# A helical minibinder against 5'-nucleotidase

An arginine on a helix of 5'-nucleotidase is the most distinctive residue of this site: both helices of the 75-residue starting binder meet it, surrounding it with acidic and hydrophobic side chains. Every structure and effect described here comes from prediction, and no binding was measured.

Target sequence: MLQKDQTVFVLVDVQGKLAEIVHDSEHVLDNLTKLIQGLRVLDVPIIWLEQYPEGLGPTADKISAELQGLKPIPKMTFSACGNLDFMRALNATGRKQVLIAGIETHVCVYQTARRLHELEYDVNLVQDATSSRTESNRDIGIQTMQQAGIKGTSVEMALYELMEKAGTDTFKQVLKIIK

Starting binder: SEHRRQALRDFLDYLRRLIASFREMLREHAEKFRAAGGKSGAVIAELRRKLISDIEMYIRLYRSQRRQFLERIAQ

Modelled complex:
């Protein structure tokens, strides 16, 4: 069960034209927005990644608008674990429960999730907040991660686990985001 | 073989980056300890815990990369 004080979110490479052409992109971007908004209400730290931003462009405006006050960590490796600034930032949180989402499911998301799992993090893929240019590659990526022991979740599943109980001001704020 | 030579070059390149990062991490912690002045036992204990946590992370990264290298040359 996800715990608010043990959880960190890793946002992978939601950039430029690719963010518009992945399978079901509008739904995925909406879900990412809800996830980020909910996690920020809950004070869950977010580590923001960009692949080769000089060539691939910045994070999509819809997503970066939700990340005010944060800075992206640029990487050249597909797995974020090949970037030592990322590993330092992740370790500094002291958190072992990792939510991961972004694009592409079968490339940077997959390689990062798999390496984090091998490094003994409790990795949870937010399956309705990730995609690839084809539905087939998204589905293969999800299935491969599941077979490797990486847990699956959804935006609502993750946010409800982190909230634990109804009736708080926090619950009301998050409920408005996910409805 | 070329496959094994490339795997070795990749592994050594990673180790050079890991060592450089480790040295920078140590300099950052040394500055934090200096800035604390050694006054509060609780502050010093927390700084020590964070240093140990960072050292343990570097050890895990090395072991993971060594395992990947050994698997690659066994293929």
């Amino acid at each position: 069960m996800l715990q608010k004080d043990q959880t960190v979110f890793v946002l992978v490479d939601v950039q430029g034209k690719l963010a518009e052409i992945v399978h079901d992109s509008e739904h995925v971007l909406d879900n990412l927005t809800k996830l980020i908004q909910g996690l920020r209400v809950l004070d869950v730290p977010i580590i923001w990644l960009e692949q080769y931003p000089e060539g691939l462009g910045p994070t999509a405006d819809k997503i970066s608008a939700e990340l005010q006050g944060l800075k992206p960590i640029p990487k050249m490796t597909f797995s974020a674990c090949g970037n030592l600034d990322f590993m330092r930032a992740l370790n500094a949180t002291g958190r072992k429960q990792v939510l991961i989402a972004g694009i592409e499911t079968h490339v940077c998301v997959y390689q990062t999730a798999r390496r984090l799992h091998e490094l003994e993090y409790d990795v949870n893929l937010v399956q309705d907040a990730t995609s690839s240019r084809t539905e087939s590659n998204r589905d293969i990526g999800i299935q491969t991660m599941q077979q490797a022991g990486i847990k699956g979740t959804s935006v609502e599943m993750a946010l409800y686990e982190l909230m634990e109980k109804a009736g708080t001001d926090t619950f009301k704020q998050v409920l408005k985001i996910i409805k | 073989s070329e496959h094994r030579r490339q795997a070795l070059r990749d592994f050594l390149d990673y180790l050079r980056r890991l060592i450089a990062s480790f040295r920078e991490m140590l300099r950052e912690h040394a500055e934090k300890f200096r800035a604390a002045g050694g006054k509060s036992g609780a502050v010093i204990a927390e700084l020590r815990r964070k240093l140990i946590s960072d050292i343990e992370m570097y050890i895990r990264l090395y072991r993971s990369q060594r395992r990947q290298f050994l698997e690659r040359i066994a293929q």

That arginine, the target's Arg88, forms salt bridges with binder Glu28 and Asp54 and lies against Met25, Met57 and Tyr58. The target also offers hydrophobic surface at Leu84, Met87 and Leu119, a hydrogen-bonding partner in Asn91, and a charged end at Arg115 and Glu118. All swaps are in the binder.

## The charged end and the Leu84 contact

The first mutant combines Q65E and Q68H on helix 2, and predicted binding is stronger. Gln65 has no lasting contact with the target, whereas Glu65 forms a salt bridge with its Arg115. His68 keeps the glutamine's hydrogen bond and packing with Arg115 and adds a hydrogen bond to Glu118. Either gain could account for the result, and both swaps are carried forward.

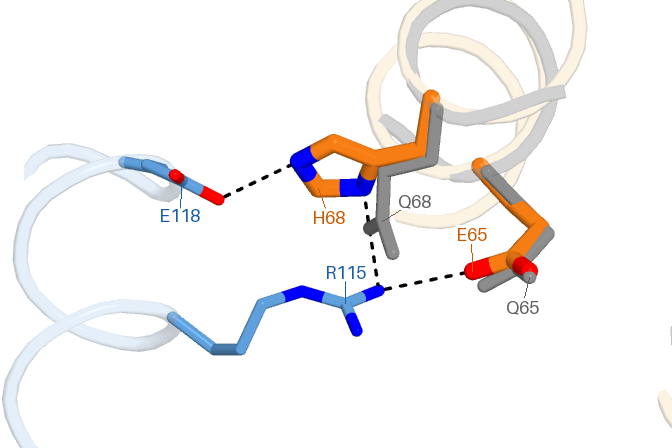
Q65E and Q68H beside Arg115 and Glu118, with old side chains gray, new ones orange and target residues blue. Each close-up shows one of several predicted models, with close polar atoms joined by dashes; a bond that most other predictions lack is treated as absent in the text.

With L18F and M25Y on helix 1, predicted binding is much weaker than for the best design so far. Leu18 normally rests on the target's Leu84, and Met25 on Arg88. The mutant cannot be placed reliably, so its contacts are unknown, though rigid rings may fit poorly where aliphatic chains sat. Like every weaker mutant, it is set aside.

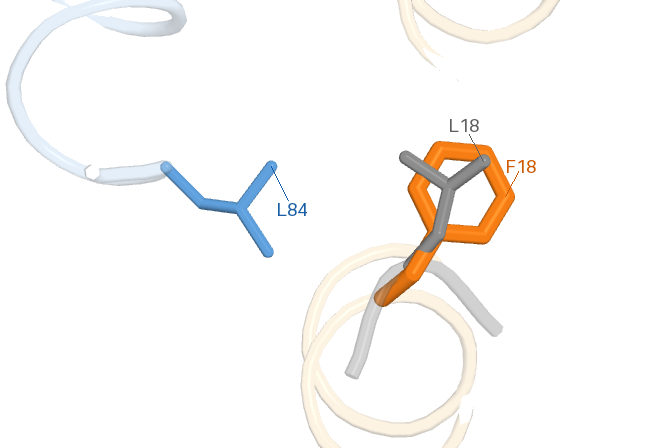
L18F next to the target's Leu84.

## Around Asn91 and Arg115

D54E with E65M makes predicted binding much weaker. In the best design so far, Asp54 hydrogen-bonds to the target's Asn91 and Glu65 pairs with Arg115. No dependable arrangement emerges for the mutant. Methionine cannot form a salt bridge, which is a plausible cost, but the swaps are not separated here.

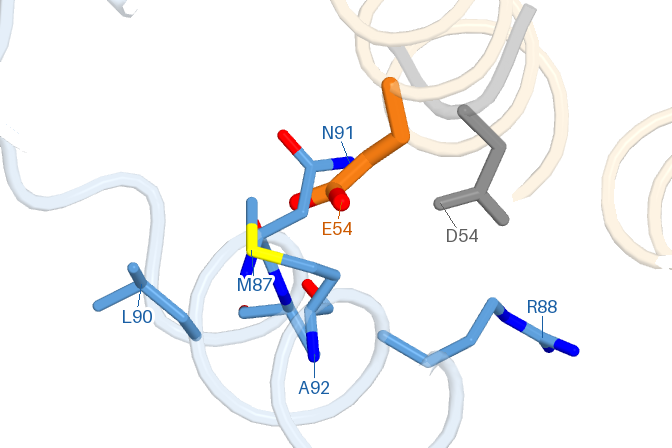
D54E overlaid on the earlier design's pose, near target Met87, Arg88 and Asn91.

Predicted binding is also much weaker with R17K and S53D. Position 17 only grazes the target's Leu84 with either side chain. Ser53 hydrogen-bonds to Asn91, including through a backbone contact, while Asp53 hardly reaches it, and binder Tyr58 also comes off Arg88. The changed contacts point toward position 53, where a small neutral hydroxyl may suit better than a carboxylate.

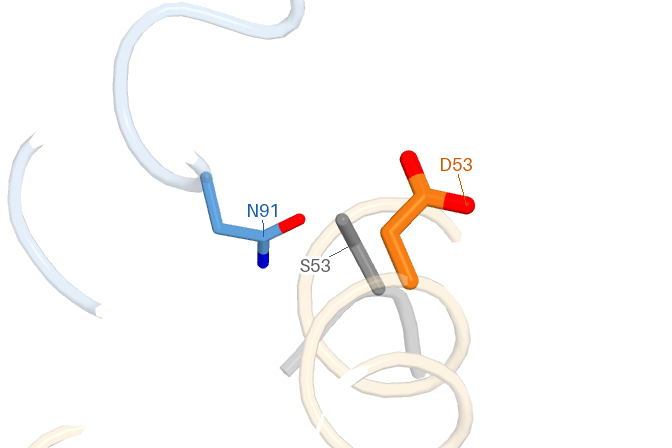
S53D beside the target's Asn91.

## The hydrophobic patch and its neighbours

A mutant carrying L18V and H68Y has much weaker predicted binding, and its position on the target is uncertain. Valine may be too short to cover the target's Leu84 as Leu18 does. The larger tyrosine may also be unable to reproduce the hydrogen bonds from His68 to Arg115 and Glu118.

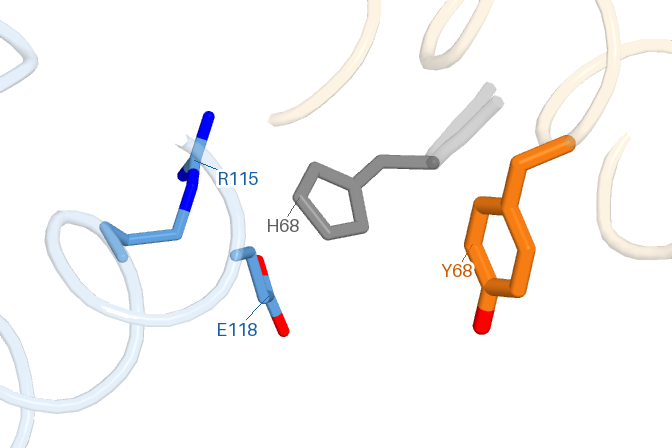
H68Y superimposed on the earlier design's pose, with target Arg115 and Glu118.

L18R and M57E together leave predicted binding far weaker. Leu18 covers the target's Leu84, and Met57 lies across Met87, Arg88 and Asn91. The mutant gives no trustworthy complex to inspect. Both swaps put a charge where a nonpolar chain packs, and the cost of stripping water from those charges probably outweighs any attraction between Glu57 and Arg88.

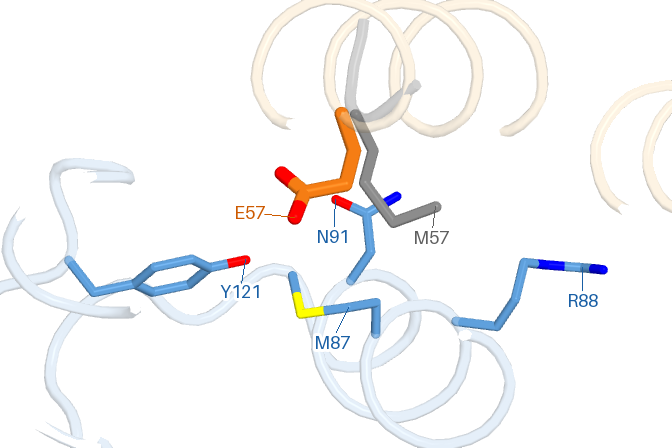
M57E placed on the earlier design's pose, among target Met87, Arg88, Asn91 and Tyr121.

Pairing L61Y with E65M again gives much weaker predicted binding, with no well-defined placement. Leu61 sits against the target's Met87 and Leu119, where tyrosine may be too bulky. Methionine at 65 also gives up the salt bridge to Arg115, so the blame cannot be fixed on the tyrosine.

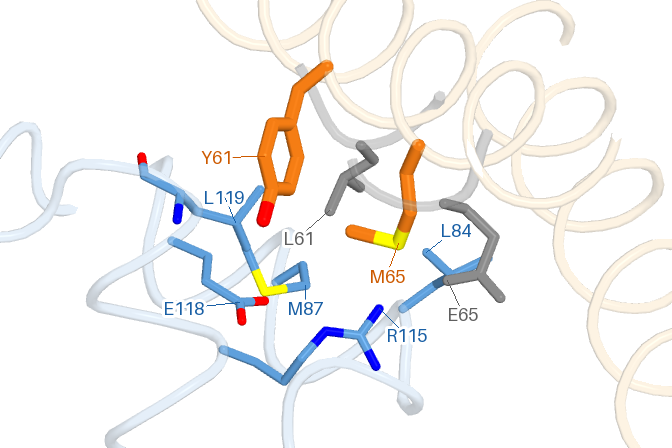
L61Y and E65M overlaid on the earlier design's pose, with target Leu84, Met87, Arg115, Glu118 and Leu119.

For S21N with Y58N, predicted binding is much weaker. Asn21 lies against the target's Leu84 as serine does. Asn58, however, makes no persistent contact where Tyr58 lay against Arg88, and binder Met57 loses its hold on that arginine too. This suggests that the ring helps organize the packing around Arg88.

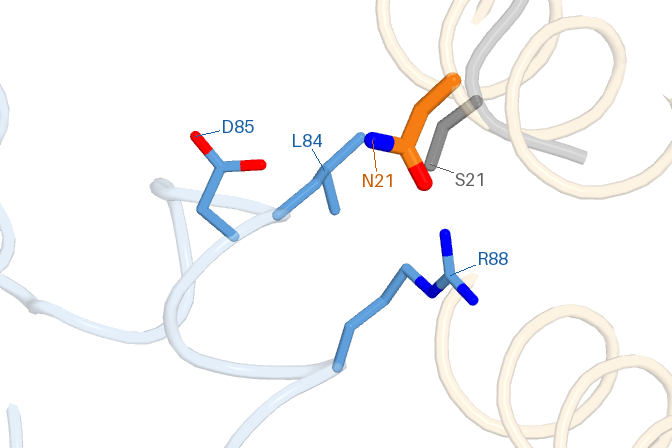
S21N near target Leu84, Asp85 and Arg88.

R23Q and L61V yield stronger predicted binding. Position 23 has no stable target contact before or after. Val61 keeps the leucine's contact with the target's Met87 but loses Leu119, so the contacts do not explain the gain. Both swaps join the best design so far.

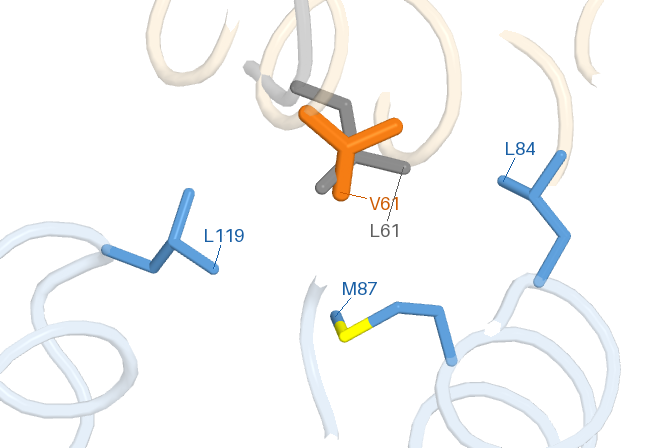
L61V with target Leu84, Met87 and Leu119.

Adding D54E and S64V makes predicted binding stronger again. Asp54 at this stage engages both Arg88 and Asn91 of the target, and Glu54 keeps only the Arg88 salt bridge. Where Ser64 merely brushes the surface, Val64 settles against Glu118 and Leu119, and binder Val61 now reaches Leu119 too. Better nonpolar cover of that leucine is a likely contributor. Both swaps are kept, and their success suggests that E65M was the larger problem in its earlier pairing with D54E.

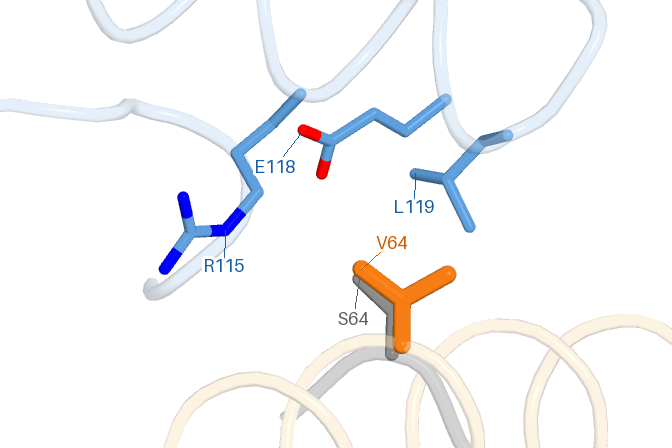
S64V beside target Arg115, Glu118 and Leu119.

## The salt bridges and nearby packing

With E28R and R67Y, predicted binding becomes much weaker. Arg28 puts a positive charge beside the target's Arg88, where Glu28 made a salt bridge. Tyr67 finds no steady partner in place of the bridge from Arg67 to the target's Glu118, and binder Tyr58 slips off Arg88. Charge complementarity appears to matter, though the share of each swap is unknown.

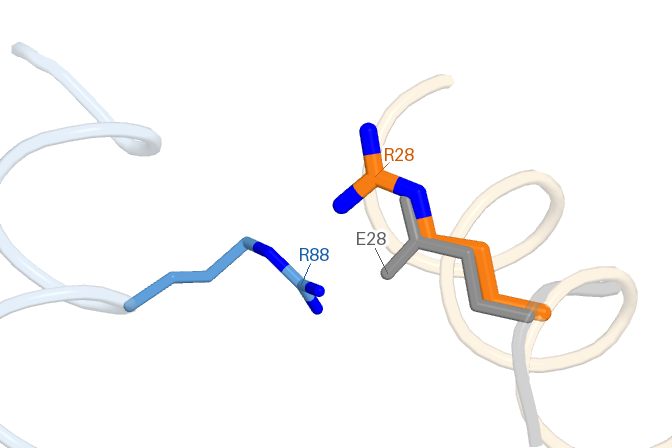
E28R next to the target's Arg88.

E54D plus E65N gives weaker predicted binding. Asp54 retains the salt bridge to the target's Arg88 and regains the hydrogen bond to Asn91. The short, neutral Asn65 scarcely meets Arg115, and binder His68 loses its hydrogen bond and packing there as well. Glu65 may therefore help hold Arg115 in place for the histidine.

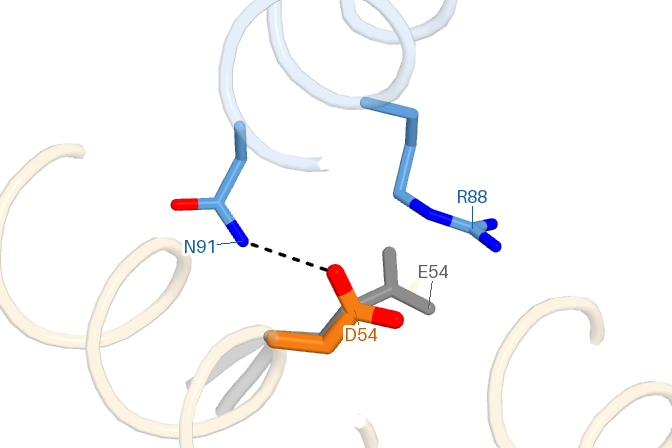
E54D with target Arg88 and Asn91.

Predicted binding is far weaker for M25G with E65V, and the mutant has no reliable docked position. Glycine removes the side chain that lies on the target's Arg88 and tends to destabilize helices, while valine cannot replace the charge that Glu65 offers Arg115. Both arginines probably lose support at once.

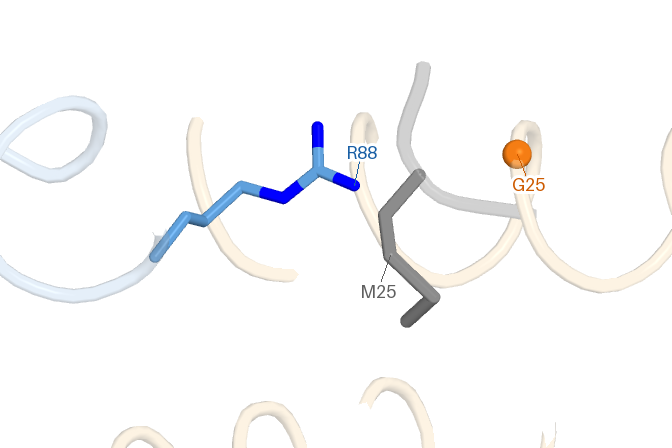
M25G laid over the earlier design's pose, beside target Arg88.

The Y14F and H68Q mutant shows weaker predicted binding. Phe14 loses the tyrosine's glancing contact with the target's Leu84. Gln68 still hydrogen-bonds to Arg115 and Glu118 but lacks the histidine's packing on Arg115. Elsewhere, binder Val61 leaves Leu119 and Arg67 loses its salt bridge to Glu118. The histidine ring may thus contribute shape as well as hydrogen bonds.

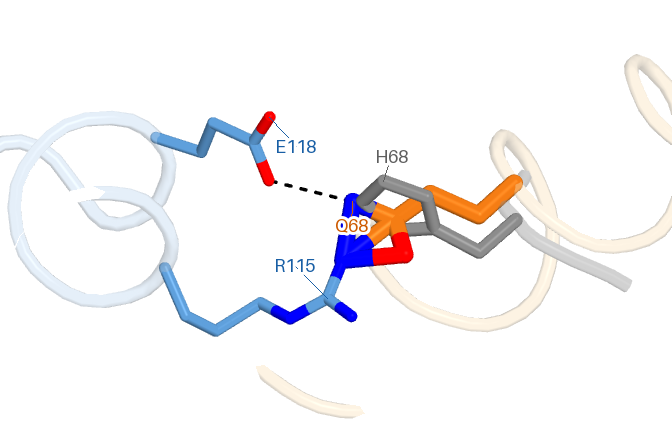
H68Q beside target Arg115 and Glu118.

Combining E54D with V64F results in much weaker predicted binding. Asp54 again keeps the target's Arg88 and adds Asn91, and Phe64 touches Arg115 in addition to Glu118 and Leu119. Its binder neighbours fare worse: Arg67 loses its salt bridge to Glu118, and His68 loses its hydrogen bond to Glu118 and its packing on Arg115. The large ring seems to crowd this polar network.

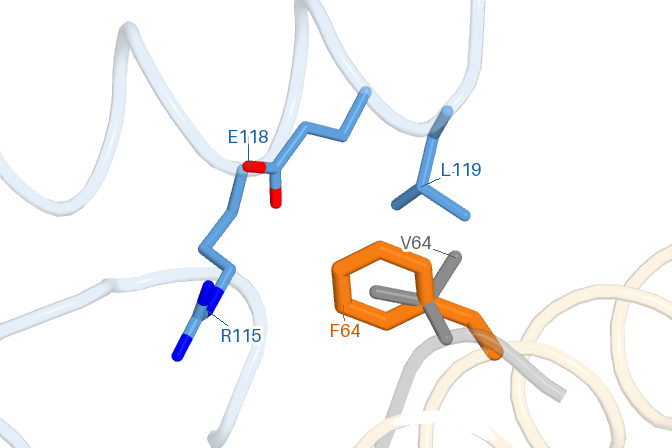
V64F among target Arg115, Glu118 and Leu119.

With L18M and E65Y, predicted binding is much weaker, and the bound arrangement is left in doubt. A flexible methionine replaces the branched leucine on the target's Leu84, and tyrosine removes the charge paired with Arg115. Either change could be responsible.

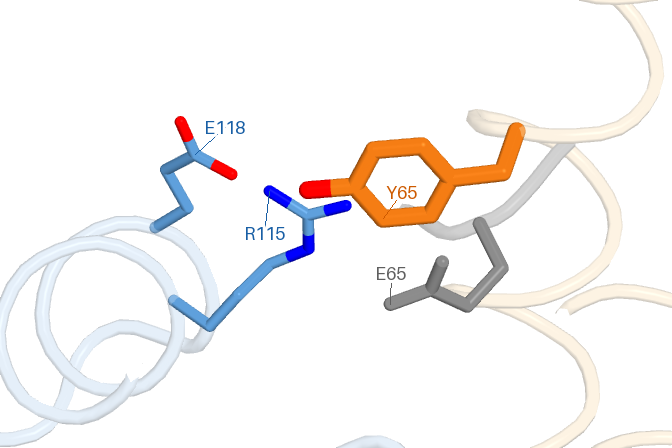
E65Y overlaid on the earlier design's pose, with target Arg115 and Glu118.

## The whole interface

The best design overall carries R23Q, D54E, L61V, S64V, Q65E and Q68H. Its predicted binding is much stronger than that of the starting binder, and its interface is modelled with confidence.

Final binder: SEHRRQALRDFLDYLRRLIASFQEMLREHAEKFRAAGGKSGAVIAELRRKLISEIEMYIRVYRVERRHFLERIAQ

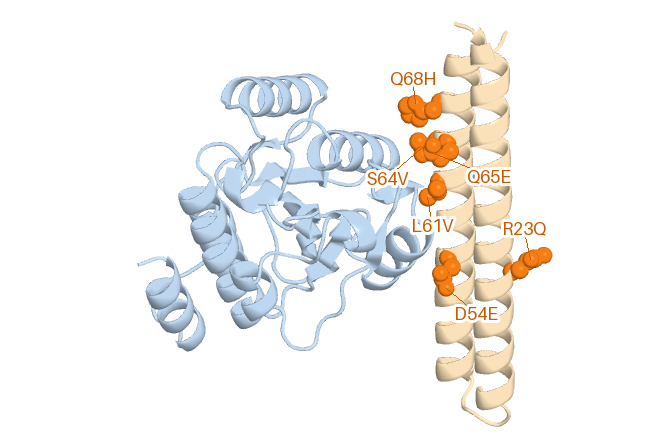
The final complex, with the target pale blue, the binder pale orange and side chains that differ from the start as orange spheres.

The predictions favor a binder that answers the target's charges: Glu28 and Glu54 for Arg88, Glu65 for Arg115, and Arg67 for Glu118, with His68 spanning Arg115 and Glu118. They also favor keeping Met25, Met57 and Tyr58 around the target's Arg88, Leu18 on Leu84, and a small hydrogen-bonding Ser53 at Asn91. Compact valines at 61 and 64 suit the surface formed by Met87 and Leu119. Binder Arg60 remains near the like charge of the target's Lys96, and no mutant tests it.

The predictions disfavor aromatic bulk at 61 or 64, charges at the packing positions 18 and 57, and a positive residue at 28. Every mutant that replaces Leu18 or Glu65 is predicted to bind more weakly. Because all swaps come in pairs, these preferences for individual positions remain inferences.